Scientist: The target is a DUF736 domain-containing protein from Alphaproteobacteria, and its site is a surface of strands and adjoining loops.

Target sequence: MANEITNFIQFDSEDLDTASGKGRISTLTDDIDIEVVPFNSENQDAPTHRVFAKSPRGFNIEVGGIWKKAKADGEGFKRNLSIRRLNYNANLGRFGGQDDPSLQAVLEWEPRN

Starting minibinder: SKLTPRQRRRFEALIAAAARRAGSRRGRLVLSQARALYNYYNEPDSGADDLTDAQIDARIDRFERALQ

Predicted starting complex, target first:
């Protein structure tokens, strides 16, 4: 049986800040494929990546971003994915049972109503 | 680990319950999400350091409800 995972982003390299990637976001009602593209900006409030999905007519539409934020204790960073179309917010993290940092789990922290 | 012993037991029970139901879309989604969050909360210095016990409990509650 093929293993099919969901709620992930597979980045092209382990240096997540500079890598592009592809992923799949699944909720109880939606499945979307996403592409993430690094974004360089002098604005510290800007995302590190822009997030795109295909419209029903096949157009590549920017739907959200990934933001890198310092942790509250100042020790290290966390990354958050936001997809405005879905009202979807999630942290990125590693999958358990494997040691590939380029494969990130998408960890929804606020389910939709 | 950010998890209290009770929260750890709740997550482990949740993962086991979702695994028994992994033939359904709901079960597979809960299993995938719960496993990933369990690992995330067990990582030293994770982003979960910003969350209170009540916020973590609320997340577990939502998964348990989603599995029913």
């Amino acid at each position: 049986m093929a293993n099919e995972i969901t709620n992930f982003i597979q980045f092209d390299s382990e240096d997540l800040d500079t890598a592009s990637g592809k992923g799949r976001i699944s909720t109880l009602t939606d499945d979307i494929d996403i592409e993430v593209v690094p974004f360089n900006s002098e604005n510290q409030d800007a995302p590190t990546h822009r997030v795109f999905a295909k419209s029903p007519r096949g157009f590549n539409i920017e739907v959200g971003g990934i933001w890198k934020k310092a942790k509250a204790d100042g020790e290290g960073f966390k990354r958050n994915l936001s997809i405005r179309r879905l009202n979807y917010n999630a942290n990125l993290g590693r999958f358990g049972g494997q040691d590939d940092p380029s494969l990130q789990a998408v960890l929804e922290w606020e389910p939709r109503n | 680990s950010k998890l209290t012993p009770r929260q750890r037991r709740r997550f482990e029970a949740l993962i086991a319950a979702a695994a028994r139901r992994a033939g359904s879309r709901r079960g597979r989604l809960v299993l995938s999400q719960a496993r990933a969050l369990y690992n995330y909360y067990n990582e030293p210095d994770s982003g979960a350091d910003d969350l209170t016990d009540a916020q973590i409990d609320a997340r577990i509650d939502r998964f348990e409800r989603a599995l029913q």

How do they meet?

Colleague: Mostly through the binder's second helix, the following loop and the third helix. Every structure and outcome here is a computer prediction, not a measurement.

Scientist: Take A36L+D50S+R62Q in the binder. Loop residue D50 touches target A72 and salt-bridges K78, while A36 and R62 only graze the target.

Colleague: It scores below the start, with no reliable bound arrangement. Losing the salt bridge may matter, but the three changes cannot be separated.

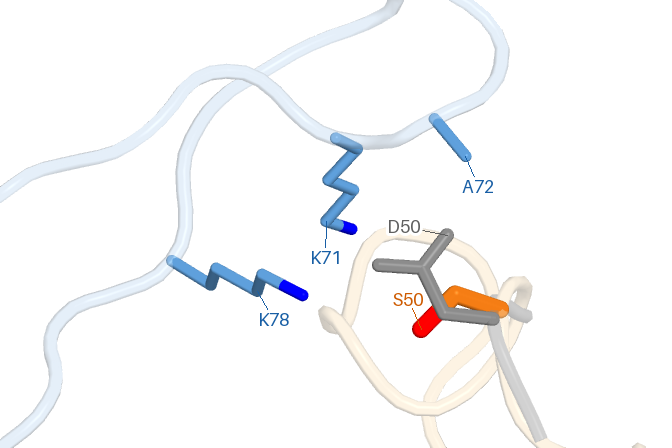
Binder change D50S near target K71, A72 and K78, with the old side chain gray, the new one orange and target residues blue. Only one of the repeated predictions is pictured each time, with dashes for its possible hydrogen bonds; only those that persist from model to model count as bonds in the text.

Scientist: What about D45Y+S46Q+R59F? Binder D45 and S46 adjoin target K71, and third-helix R59 hydrogen-bonds to target E108's backbone and rests against W109.

Colleague: That is predicted to be tolerated, without gain, so the start stays. Y45 meets target R94, Q46 sits free and F59 leans on target E108. New packing may offset lost hydrogen bonds.

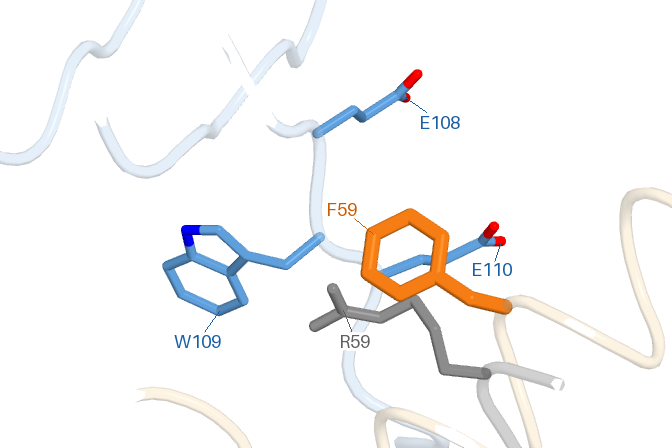
Binder change R59F beside target E108, W109 and E110.

Scientist: And P5E+A16E+R59K? First-helix P5 and A16 have no lasting target contacts, unlike R59.

Colleague: It scores level with the start and is not kept. K59 only brushes target W109, so arginine's hydrogen bond seems dispensable in this design.

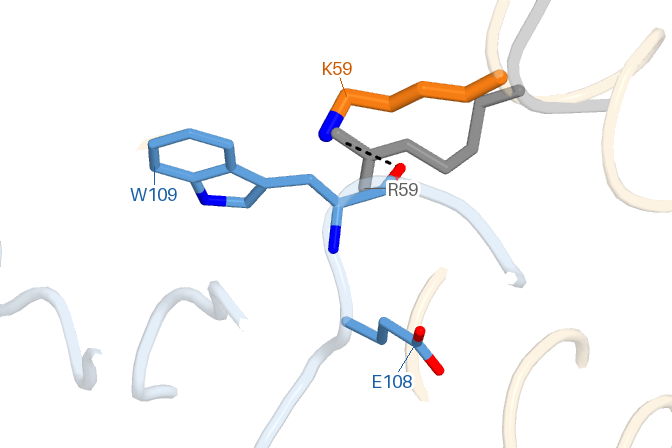
Binder change R59K beside target E108 and W109.

Scientist: L29V+A36E alters the second helix, where L29 lies against target S26, T27 and L28, and A36 grazes target A105 and L107.

Colleague: The pair is expected to hurt, and no convincing complex forms. Valine may reach too little, or glutamate may bury a charge against nonpolar surface.

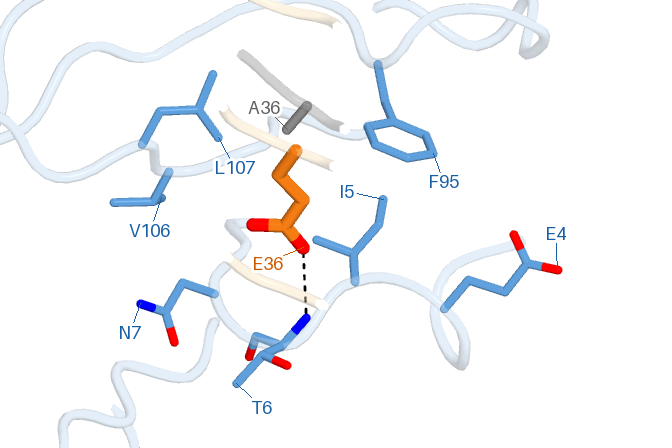
Binder change A36E near target F95, V106 and L107.

Scientist: How does D45W+S46W+D50Q fare? The original loop residues sit by target K71, A72 and K78.

Colleague: It is predicted to diminish binding relative to the start, leaving the placement uncertain. Removing acids near lysines could be responsible, as could the tryptophans' bulk.

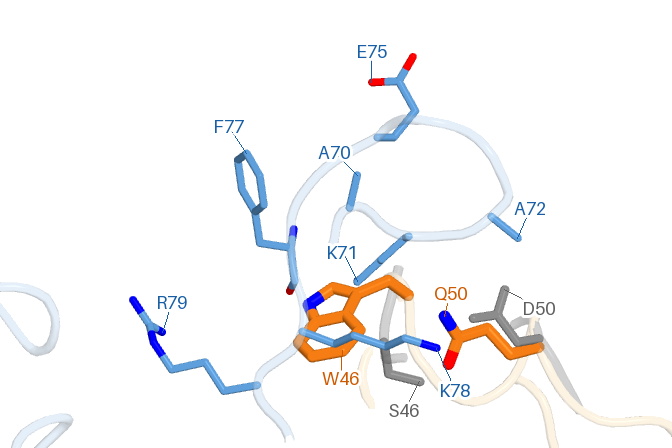
Binder changes D50Q and S46W near target K71, A72 and K78.

Scientist: Consider N39H. This second-helix asparagine hydrogen-bonds to target R94's backbone and touches G96.

Colleague: It scores far above the start and becomes the best design so far. H39 lies against target F95 and G96, and binder D50 adds packing with target K78. The flat ring probably fits this aromatic, glycine-containing loop better than an amide does.

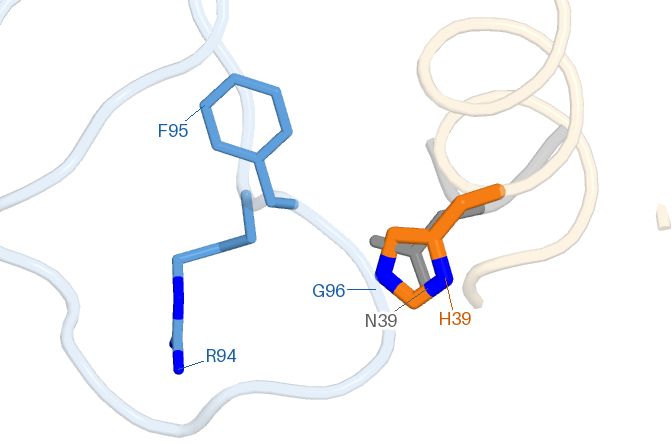
Binder change N39H beside target R94, F95 and G96.

Scientist: Building on that, R28E+Q33N? Binder R28 has no stable partner, while Q33 touches target N7 and hydrogen-bonds to the backbone of V106 and E108.

Colleague: This is predicted to be severely damaging, with no dependable docking. Asparagine may be too short to reach the strand, though the charge reversal could also contribute.

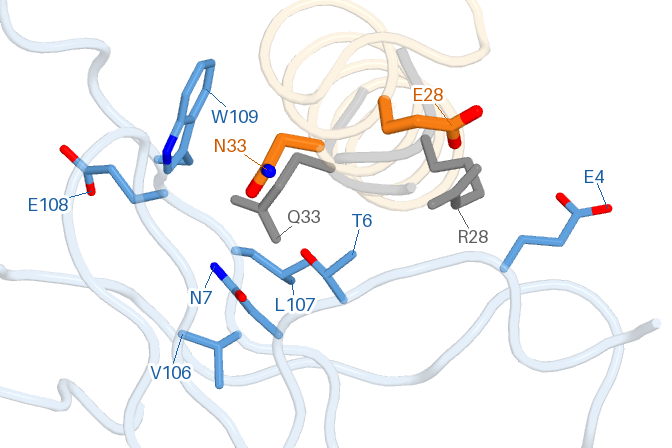
Binder changes Q33N and R28E with target E4, N7, V106 and E108.

Scientist: What of S32N+L37T+A58R? Binder S32 hydrogen-bonds to target T6, L37 touches target L107, and third-helix A58 is unengaged.

Colleague: Together they are predicted to boost binding greatly, and all carry forward. N32 loses its hydrogen bond and T37 only skims target L107, but R58 meets target E110 and hydrogen-bonds to the backbone of P111 and R112. Arginine's reach is a plausible cause, though it is not isolated.

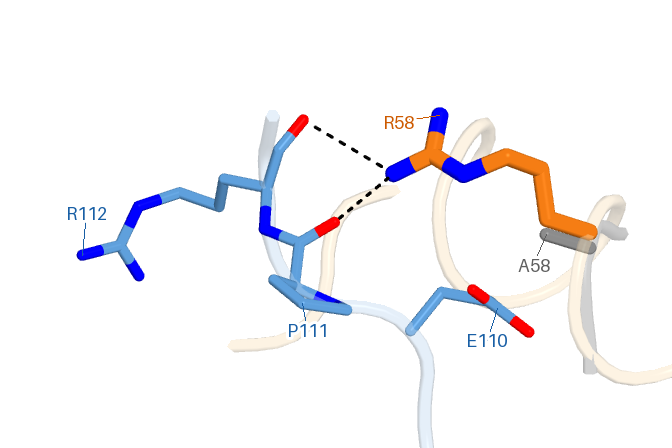
Binder change A58R beside target E110, P111 and R112.

Scientist: Then R59H? Here binder R59 packs against target E108 and forms a salt bridge with it.

Colleague: It scores below the best design so far. H59 hydrogen-bonds to target E108's backbone and touches W109, without the salt bridge. That charge pair was absent from the start, which may explain why earlier replacements were tolerated.

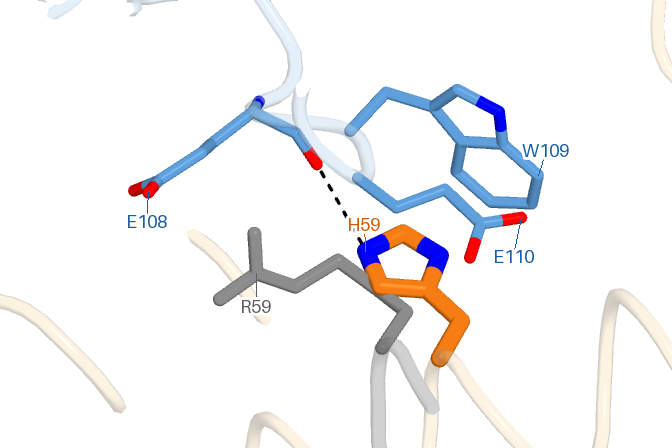
Binder change R59H beside target E108, W109 and E110.

Scientist: Take R26M+Y40T+D50W. Binder R26 touches target L28, second-helix Y40 covers target N91, G93 and L107, and D50 holds target K71, A72 and K78.

Colleague: That is expected to hurt badly. The binder shifts: M26 hardly reaches target L28, T40 retains only target L107, and W50 lies against target K78 and N91. Losing the tyrosine ring and the salt bridge could both contribute.

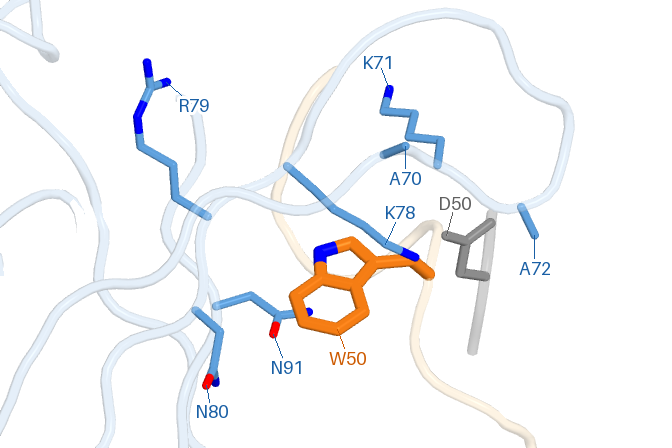
Binder change D50W near target K71, K78 and N91.

Scientist: And T37Y, where the binder's threonine just skims target L107?

Colleague: It is predicted to be tolerated but no better, so T37 stays. Y37 packs against target L107 and E108 and hydrogen-bonds to their backbone. However, binder L29, Q33 and A36 lose contacts, perhaps cancelling the gain.

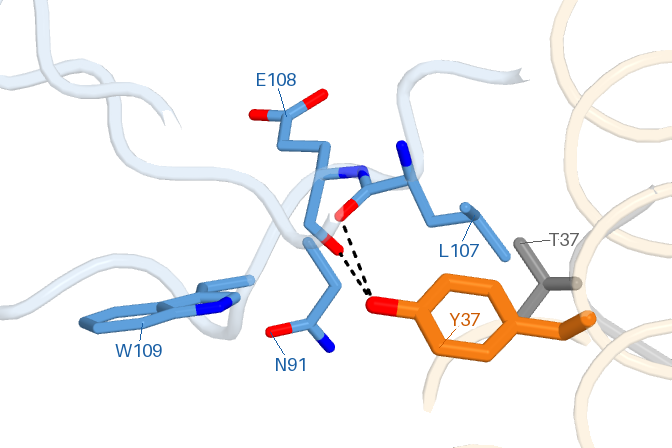
Binder change T37Y beside target L107 and E108.

Scientist: What does Y40N do alone, given that tyrosine's spread over target N91, G93 and L107?

Colleague: It scores far below the best design so far. N40 keeps only target L107, as threonine did. This suggests that a broad ring is needed to span the patch.

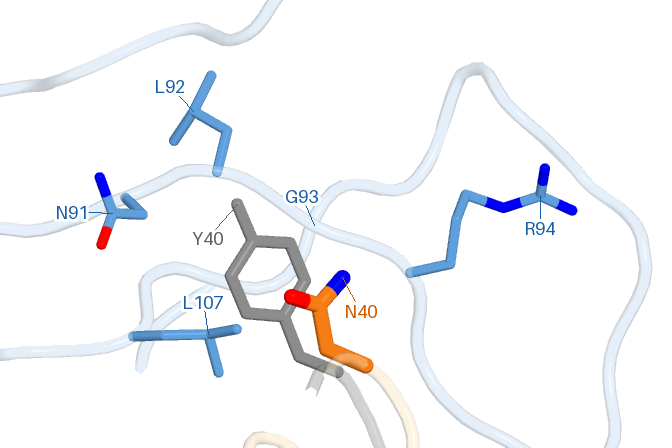
Binder change Y40N near target N91, G93 and L107.

Scientist: How about S46W+R59I? Binder S46's backbone hydrogen-bonds to target K71, and R59 pairs with target E108.

Colleague: They are predicted to diminish binding sharply. W46 finds no lasting partner, I59 touches target W109, and binder D49 loses its salt bridge to target K71. Weakened charge pairing in both regions is a likely reason.

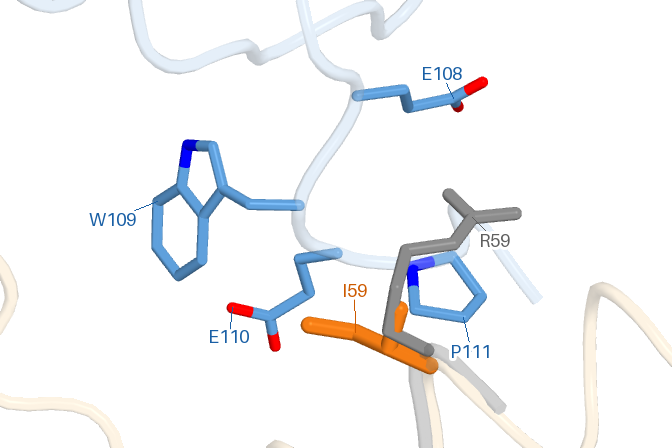
Binder change R59I beside target E108 and W109.

Scientist: Consider R28Y+D45A+A66L. Binder R28 is unengaged, D45's backbone hydrogen-bonds to target K71, and third-helix A66 grazes target L28.

Colleague: The combination is predicted to be very damaging. No trustworthy complex emerges, and those sparse original contacts do not explain why.

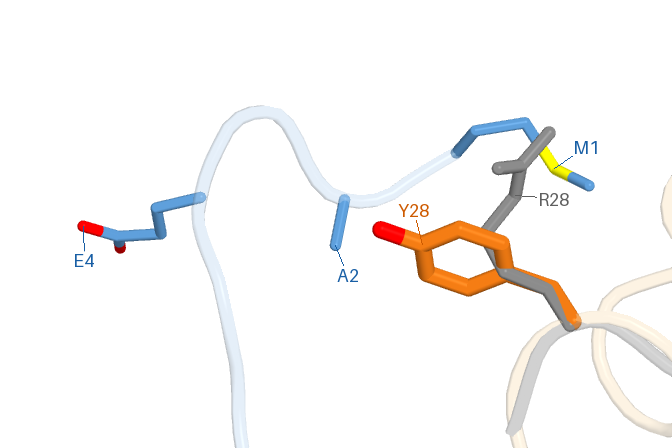
Binder change R28Y near target M1, A2 and E4.

Scientist: And E43D+D49E+D50N in the loop? Binder E43 has no regular partner, while D49 and D50 salt-bridge target K71 and K78, respectively.

Colleague: It scores far below the best design so far, and the binder moves. D43 brushes target R94, E49 takes over the bridge to target K78, and N50 merely grazes target D73. The acids' exact placement probably matters.

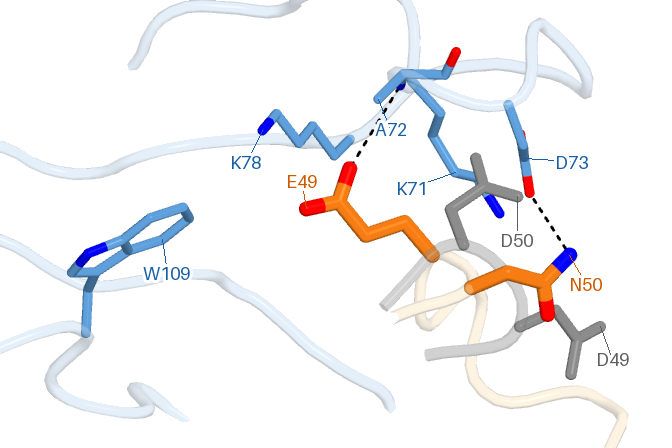
Binder changes D50N and D49E near target K71, D73 and K78.

Scientist: What about N32S+L51D? Binder N32 makes no consistent contact, and loop residue L51 lightly touches target N91.

Colleague: The pair is predicted to be advantageous and is kept. The restored S32 hydrogen-bonds to target T6's side chain and backbone, while D51 has no steady partner. Binder R59 gains a hydrogen bond to target N91, though R58 loses contacts. Serine's compact hydroxyl may explain the gain, but neither change appears alone.

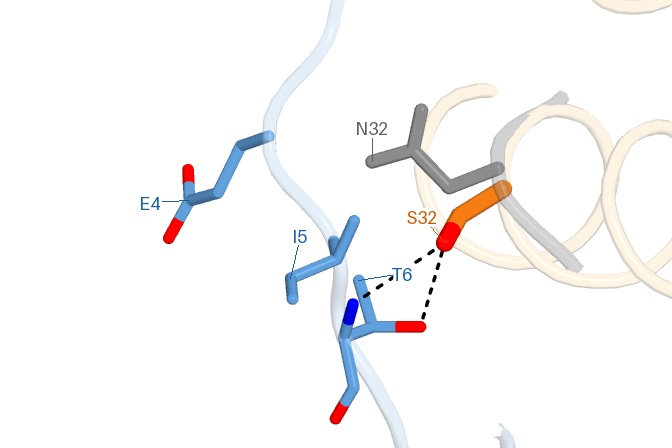
Binder change N32S beside target E4, I5 and T6.

Scientist: Which design is best overall?

Colleague: That one, which scores far above the start and has a confidently predicted interface. It carries L37T+N39H+L51D+A58R: SKLTPRQRRRFEALIAAAARRAGSRRGRLVLSQARATYHYYNEPDSGADDDTDAQIDRRIDRFERALQ

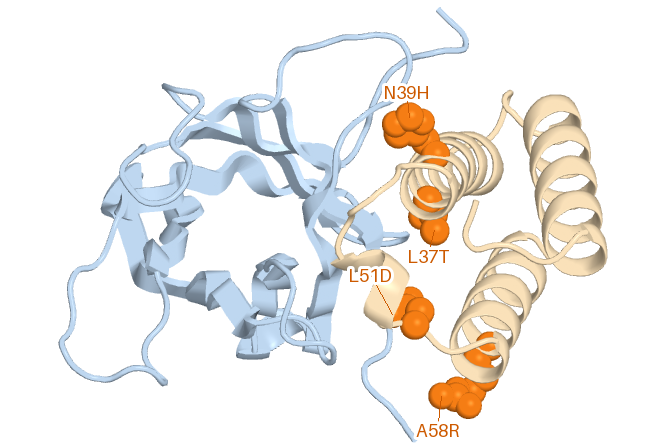
The final complex, with the target pale blue, the binder pale orange and side chains that differ from the start as orange spheres.

Scientist: So what does this target want from a binder?

Colleague: The predictions most clearly favor rings on the second helix: histidine at 39 against target F95 and G96, and tyrosine at 40 across target N91, G93 and L107. They also prefer arginine to histidine at 59, beside target E108.

Combined changes more tentatively support binder L29 for packing, S32 and Q33 for hydrogen bonds, a small A36, arginine at 58, and aspartates at 49 and 50 facing the target's lysines. The predictions argue against small polar residues at 40 and, less certainly, against tryptophan at 46 or replacing D50.